# Mutating a minibinder against a Shewanella polymer-forming cytoskeletal protein

The target is a polymer-forming cytoskeletal protein from Shewanella.

Target sequence: MFSAKQSNRNLSFIAQSCQVTGKLSFSGDMLIAGTVEGDLITDGNIVIEVGGSVTGNIYAKDVTVSGKVCGEAHCHKIIITHTGYFEGDIRSDKMEVAQDGQFLGQRHLPQEKPIENDKVVSL

Starting binder sequence: STTPINFIFGGRLYIVTLDEDGEVVIETPEVSEALRREMIRQLRRVLRRFFPGIPRFRFRFRRRQ

Folding the sequences together gives this model.
Amino acid sequence: MFSAKQSNRNLSFIAQSCQVTGKLSFSGDMLIAGTVEGDLITDGNIVIEVGGSVTGNIYAKDVTVSGKVCGEAHCHKIIITHTGYFEGDIRSDKMEVAQDGQFLGQRHLPQEKPIENDKVVSL
Amino acid sequence: STTPINFIFGGRLYIVTLDEDGEVVIETPEVSEALRREMIRQLRRVLRRFFPGIPRFRFRFRRRQ
Repeated sequence: MFSAKQSNRNLSFIAQSCQVTGKLSFSGDMLIAGTVEGDLITDGNIVIEVGGSVTGNIYAKDVTVSGKVCGEAHCHKIIITHTGYFEGDIRSDKMEVAQDGQFLGQRHLPQEKPIENDKVVSL
Repeated sequence: STTPINFIFGGRLYIVTLDEDGEVVIETPEVSEALRREMIRQLRRVLRRFFPGIPRFRFRFRRRQ
């Protein structure tokens, strides 16, 4: 049975006042109520709650920012909610910024496969 | 059936399980009463958000092997 959004394998919760440095790699959904400095990697969705903070790189399917993120997000969809703050670069297929949500930086579409330097598709 | 939850709290990882009736089991070595209360407070908030169909949660601590 396939459903990436409905068949998340685990739920991981980084509690309030918890401070984590390094690389967090879990399967399934993550809820960040504490502080993470480093990388967050999952095949599921990530929610950064009000009061939660991430500095570094986020790799996920969908990302919801209600707290603070400084760095990069690589995902399918990102939502910055009315309490959310994102500063840095976003690479996503879809992006929503709610009223009062803050985004400071640049948004990019996911990179297509590059054409090699020594090749030209048309002469 | 039960749902496993990775609970990162106080710099440690706790394995938590939730069954369909709202029973929450936390496997941990000995922890203080104050720490248990805070773990319950944070878990209840998250569980209400992710499992709104369960009206009540009951928390039980079980000694880790």

Every structure and binding effect described here is computed, and none comes from a measurement.

## Pro4Asn

The Pro4Asn variant is predicted to engage the target more strongly than the starting design, our first reference, and replaces it. Pro4, in the binder's first strand, only grazes target Asn10 and Leu11, whereas Asn4 forms backbone hydrogen bonds with target Arg9 and Leu11. Proline lacks a backbone NH, so removing it probably lets the binder and target strands pair further.

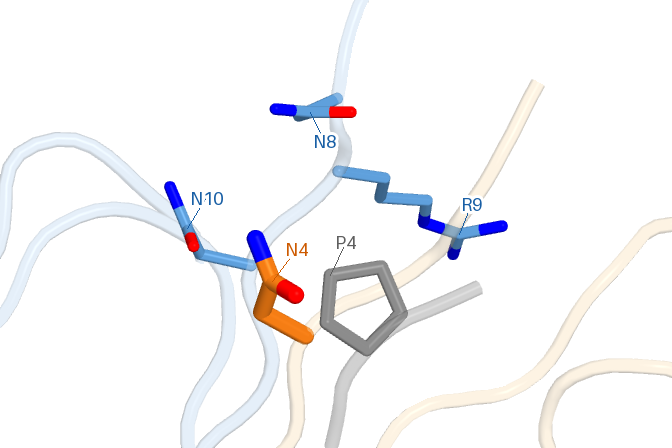
Pro4Asn beside target Asn8, Arg9 and Asn10, with the old side chain gray, the new one orange and target residues blue. Each close-up shows one of several predicted models, with close polar atoms joined by dashes; some don't hold up in repeat predictions, and the text doesn't count them.

## Phe51Tyr

Phe51Tyr is dropped, as it is predicted to bind worse. Phe51, in a binder loop, rests against target Arg9, while tyrosine only brushes Arg9 and Leu11. Binder Phe7 gains contact with target Ala15, but binder Asn4 loses its backbone bond to Arg9. The added hydroxyl may fit poorly here and disturb the strand pairing.

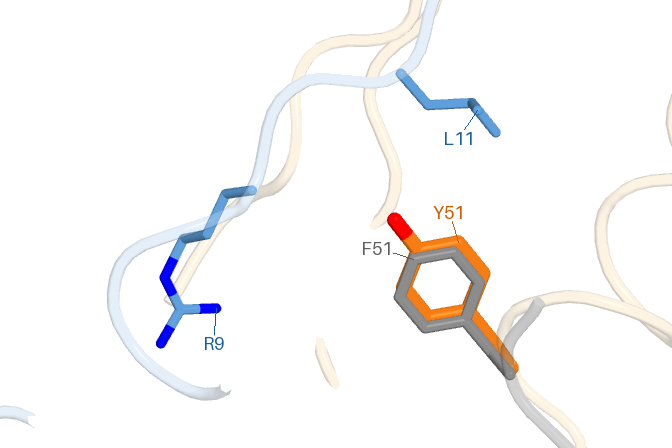
Phe51Tyr with target Arg9 and Leu11.

## Phe9Tyr

With Phe9Tyr, the binder is predicted to hold the target less firmly, so Phe9 stays. Either ring at this first-strand position lies against target Ala15, and in the variant binder Phe7 reaches Ala15 too. These contacts do not explain the decline.

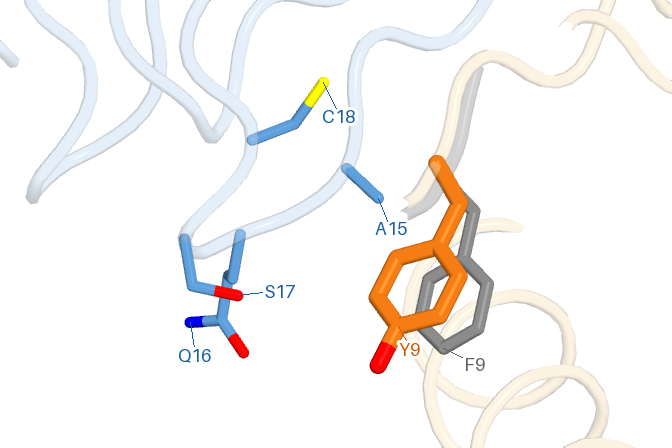
Phe9Tyr with target Ala15, Gln16, Ser17 and Cys18.

## Phe7His

Predicted binding is severely impaired by Phe7His, and the reference stands. Phe7, in the binder's first strand, packs against target Phe13. The variant cannot be placed on the target with confidence, so its contacts are unknown. A smaller, more polar ring is plausibly a poor partner for that hydrophobic side chain.

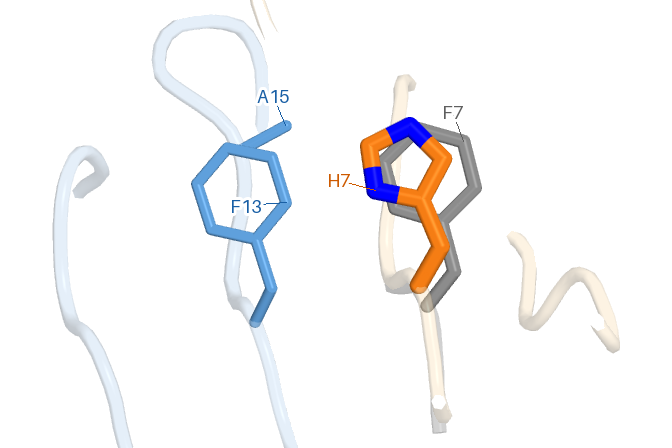
Phe7His with target Phe13 and Ala15.

## Val46Ala

The Val46Ala variant is predicted to engage the target about as strongly as the reference, and is not adopted. From the binder's helix, Val46 touches target Phe13 and Leu31, while the shorter alanine reaches only Phe13. Binder Arg49 also loses its salt bridge to target Glu49, and binder Phe7 picks up target Ala15. Valine's extra bulk seems dispensable.

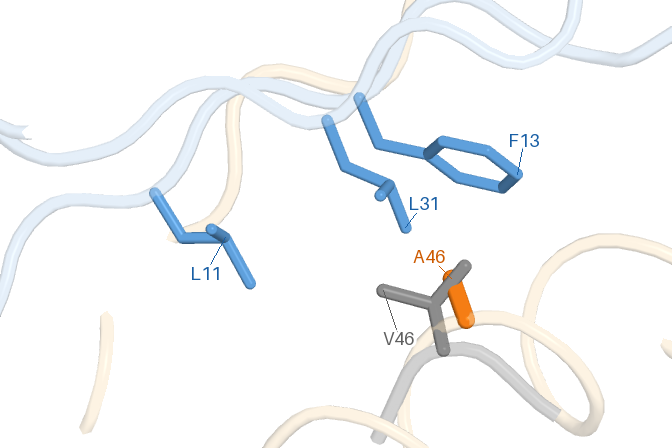
Val46Ala with target Leu11, Phe13 and Leu31.

## Ile8Phe

Ile8Phe is a keeper, predicted to bind better, and becomes the reference. Both residues make first-strand backbone hydrogen bonds to target Phe13 and Ala15. Isoleucine packs against target Ile14, Cys18 and Phe26; phenylalanine gives up Cys18 but adds Phe13 and Leu24. The larger ring probably fills this hydrophobic patch more completely.

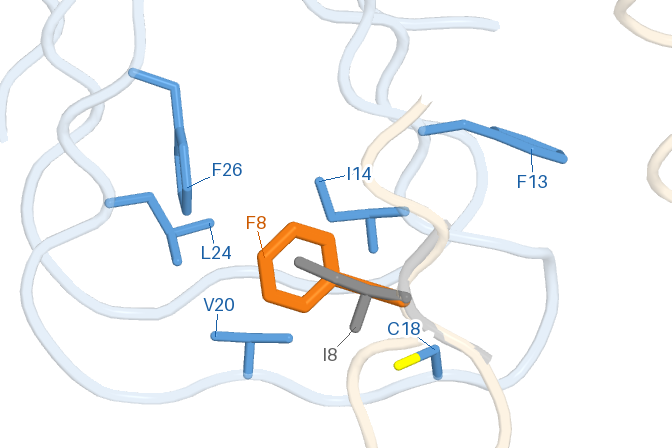
Ile8Phe with target Phe13, Ile14, Cys18, Val20, Leu24 and Phe26.

## Arg36Lys and Arg49Phe

With Arg36Lys and Arg49Phe, the binder is predicted to hold the target more firmly, and both helix mutations enter the reference. Position 36 has no lasting target contact before or after. Position 49 trades a salt bridge with target Glu49 for packing against target Leu31 and Val47, and binder Arg45 gains a hydrogen bond to target Gln16. Burying hydrophobic surface can be worth more than an exposed ion pair, but neither mutation is tested alone, so the credit cannot be assigned.

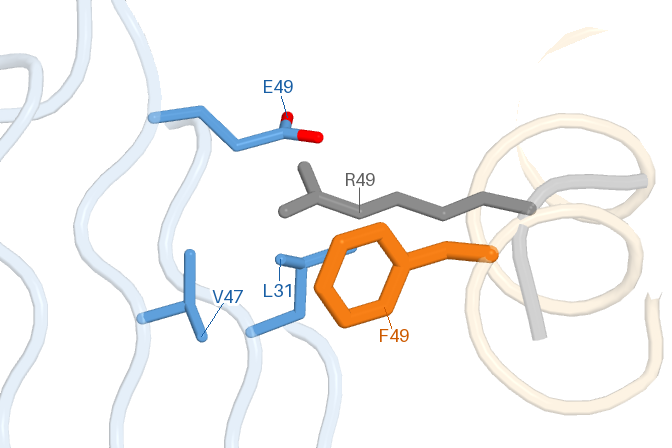
Arg49Phe with target Leu31, Val47 and Glu49.

## Arg63Leu

Predicted binding is essentially unchanged by Arg63Leu, so Arg63 stays. Neither side chain at this position in the binder's fourth strand keeps contact with the target, which probably explains why losing the charge matters so little.

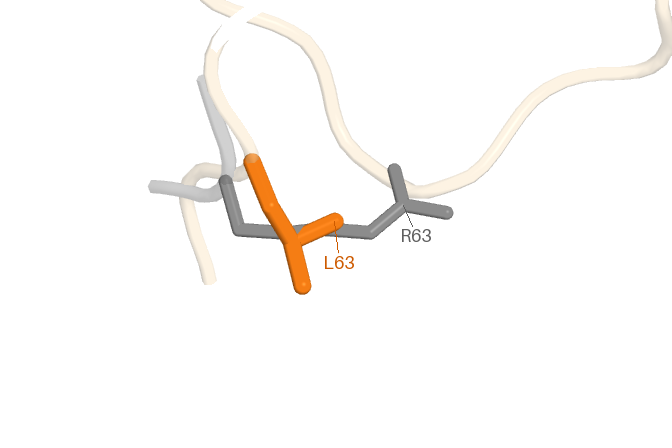
Arg63Leu, with no target residue near enough to be drawn.

## Val46Ala and Phe50Val

The variant with Val46Ala and Phe50Val is predicted to engage the target about as strongly as the reference, which is retained. Ala46 again keeps target Phe13 and loses Leu31. Further along the helix, Phe50 lies against target Leu11, Asp29 and Leu31, whereas valine touches target Phe2 instead.

Binder Thr3 and Phe51 also lose target Leu11, and binder Arg41 replaces Arg45 in hydrogen bonding to target Gln16. The new contacts may offset the losses.

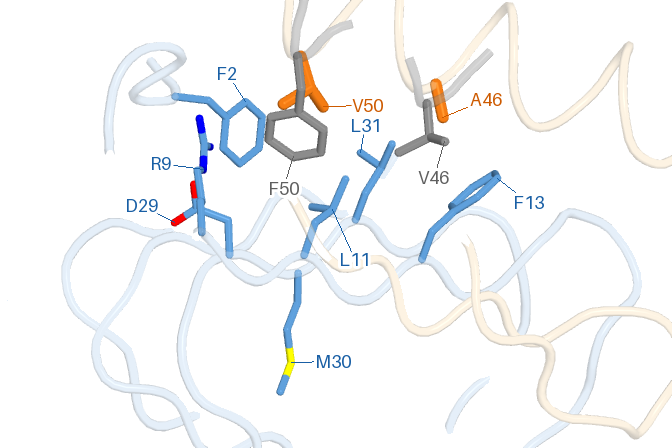
Phe50Val and Val46Ala with target Phe2, Leu11, Phe13, Asp29 and Leu31.

## Phe51Ala

Phe51Ala is dropped, with much worse predicted binding. In the current reference, the loop's Phe51 covers target Arg9 and Leu11, while alanine holds no steady contact. Binder Arg45 loses its bond to target Gln16, and binder Phe50 leaves target Asp29. A methyl group is probably too small to support this part of the interface.

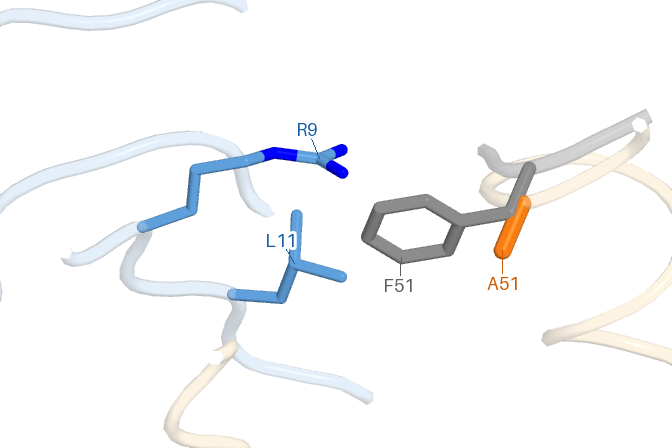
Phe51Ala with target Arg9 and Leu11.

## Asn6His

With Asn6His, the binder is predicted to hold the target about as firmly, and Asn6 stays. Both first-strand residues make backbone hydrogen bonds with target Leu11 and Phe13 and pack against target Ser12 and Phe26. Histidine exchanges asparagine's hydrogen bond to Ser12 for one to the Leu11 backbone, apparently an even trade.

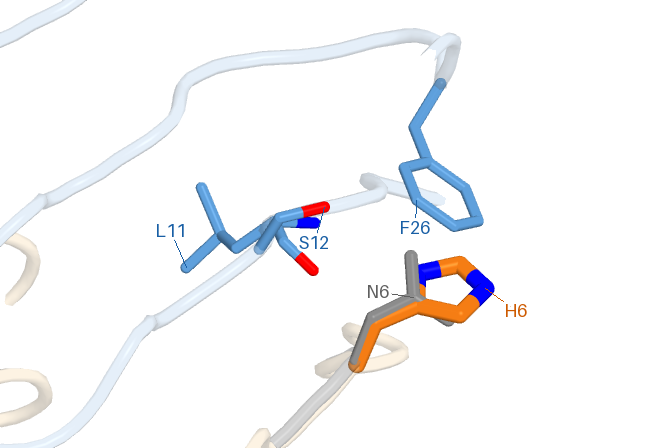
Asn6His with target Leu11, Ser12 and Phe26.

## Gln42Asp

Predicted binding is heavily impaired by Gln42Asp, which is discarded. Gln42 extends from the binder's helix across target Phe13, Ala15 and Gln16, and hydrogen bonds to the Gln16 backbone. Aspartate retains only the Phe13 contact, and binder Arg45 also lets go of Gln16. The likely trouble is a shorter, charged side chain that lacks glutamine's hydrogen-bond donor.

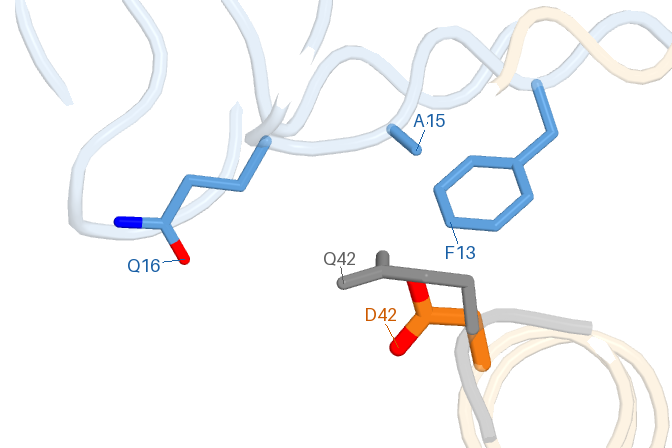
Gln42Asp with target Phe13, Ala15 and Gln16.

## Asn6Glu

The Asn6Glu variant is predicted to engage the target far less strongly than the reference, and is set aside. Glutamate preserves the strand's backbone bonds and the packing against target Phe26, but loses all contact with target Ser12. Binder Arg45 loses its bond to target Gln16 as well. Since histidine is tolerated without the Ser12 hydrogen bond, the likelier causes are the lost packing and a negative charge beside a hydrophobic ring.

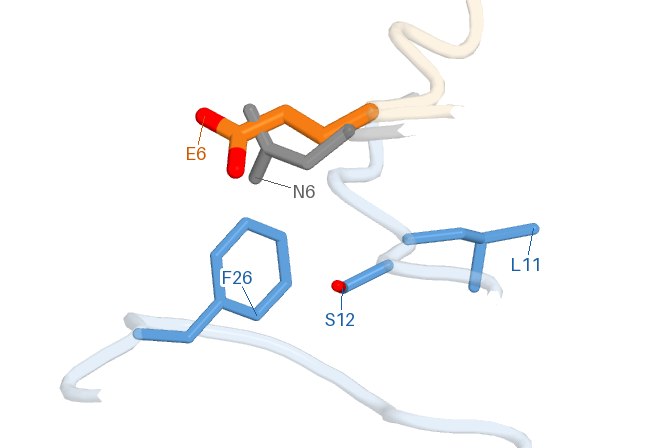
Asn6Glu with target Leu11, Ser12 and Phe26.

## Arg12Trp

Arg12Trp is dropped, as it is predicted to bind much worse. Neither arginine nor tryptophan makes a stable target contact from this position in the binder's second strand, so the contacts offer no explanation.

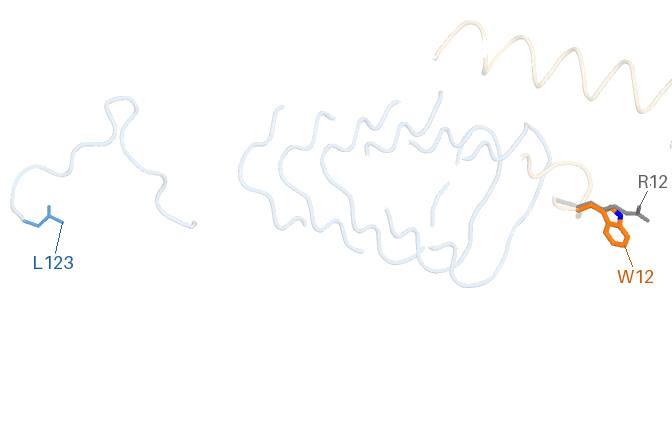
Arg12Trp with target Leu123.

## Val46Ala and Phe51Met

With Val46Ala and Phe51Met, the binder is predicted to hold the target about as firmly, so the reference stays. In the helix, Ala46 again keeps target Phe13 but not Leu31. In the loop, Met51 keeps target Arg9 but not Leu11, and binder Phe8 loses its packing against target Phe13. Set beside alanine and tyrosine at position 51, this suggests that a sizeable nonpolar side chain against Arg9 is what counts.

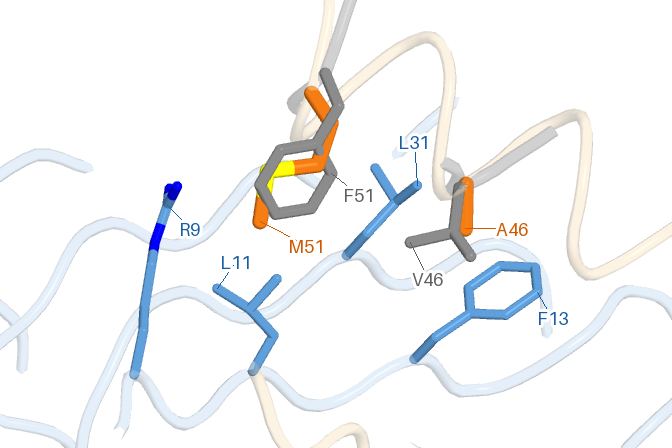
Val46Ala and Phe51Met with target Arg9, Leu11, Phe13 and Leu31.

## Phe8Ile

Predicted binding is impaired by the reversion Phe8Ile, so Phe8 remains. In this reference, the ring contacts target Phe13, Ile14, Val20, Leu24 and Phe26. Isoleucine keeps the strand's backbone bonds but packs only against Ile14 and Phe26, supporting the inference that this patch rewards a larger side chain.

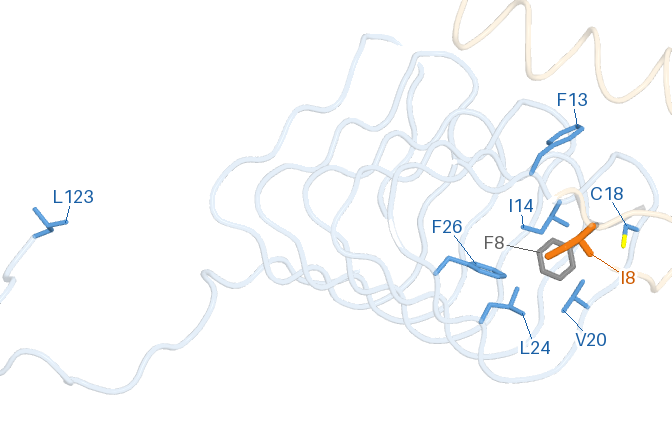
Phe8Ile with target Phe13, Ile14, Val20, Leu24 and Phe26.

## Arg41Leu and Phe50Tyr

The variant with Arg41Leu and Phe50Tyr is predicted to engage the target far less strongly than the reference, and neither helix mutation is kept. Position 41 has no steady target contact in either design. Tyr50 retains target Leu31 but loses Leu11 and Asp29. Binder Thr3 also loses target Leu11, binder Phe49 loses target Leu31, and binder Arg45 loses its bond to target Gln16. The hydroxyl may disrupt this largely hydrophobic cluster, though Arg41Leu could also be responsible.

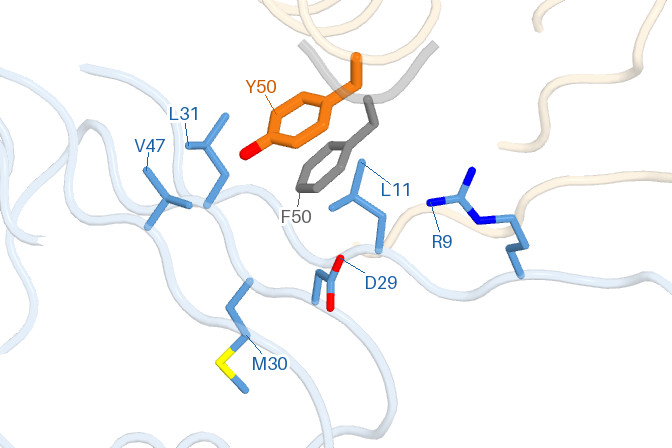
Phe50Tyr with target Arg9, Leu11, Asp29, Leu31 and Val47.

## The final design

The best design carries Pro4Asn, Ile8Phe, Arg36Lys and Arg49Phe. It is predicted to bind far better than the starting design, and its interface is modelled with confidence.

Final binder sequence: STTNINFFFGGRLYIVTLDEDGEVVIETPEVSEALKREMIRQLRRVLRFFFPGIPRFRFRFRRRQ

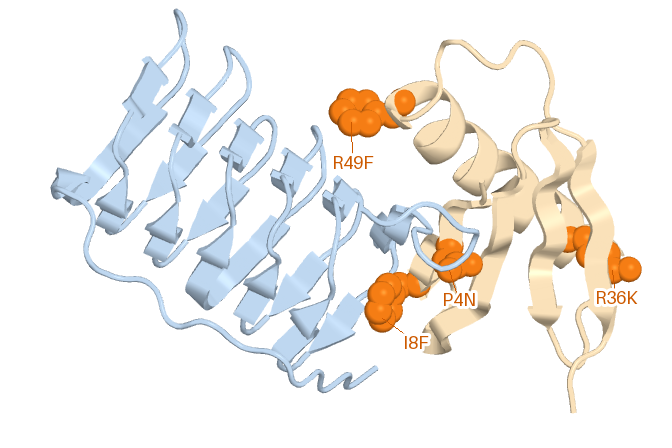
The final complex, with the target pale blue, the binder pale orange and the side chains that differ from the start as orange spheres.

## What this target wants from a binder

The predictions favor a binder strand that pairs with the target backbone from Arg9 to Ala15, through binder positions 2, 4, 6 and 8. Position 4 does better with asparagine than proline, probably because its backbone can bond. Position 6 accepts asparagine or histidine. Phenylalanine is preferred at 7, against target Phe13; at 8, in the patch around target Ile14, Leu24 and Phe26; and at 9, against target Ala15.

On the binder's helix, the predictions favor Gln42 reaching the backbone of target Gln16, with Arg45 contacting target Gln16 and Glu49. Phe49, introduced together with Lys36, covers target Leu31 and Val47. Position 46 accepts valine or alanine, and position 50 accepts phenylalanine or, alongside Ala46, valine. Loop position 51 needs nonpolar bulk against target Arg9, from phenylalanine or, also alongside Ala46, methionine.

The predictions argue against glutamate at binder position 6, aspartate at 42, histidine at 7, tyrosine at 9 or 51, alanine at 51, and Leu41 combined with Tyr50. They also disfavor tryptophan at 12, a reminder that a position without steady target contacts is not always free to change.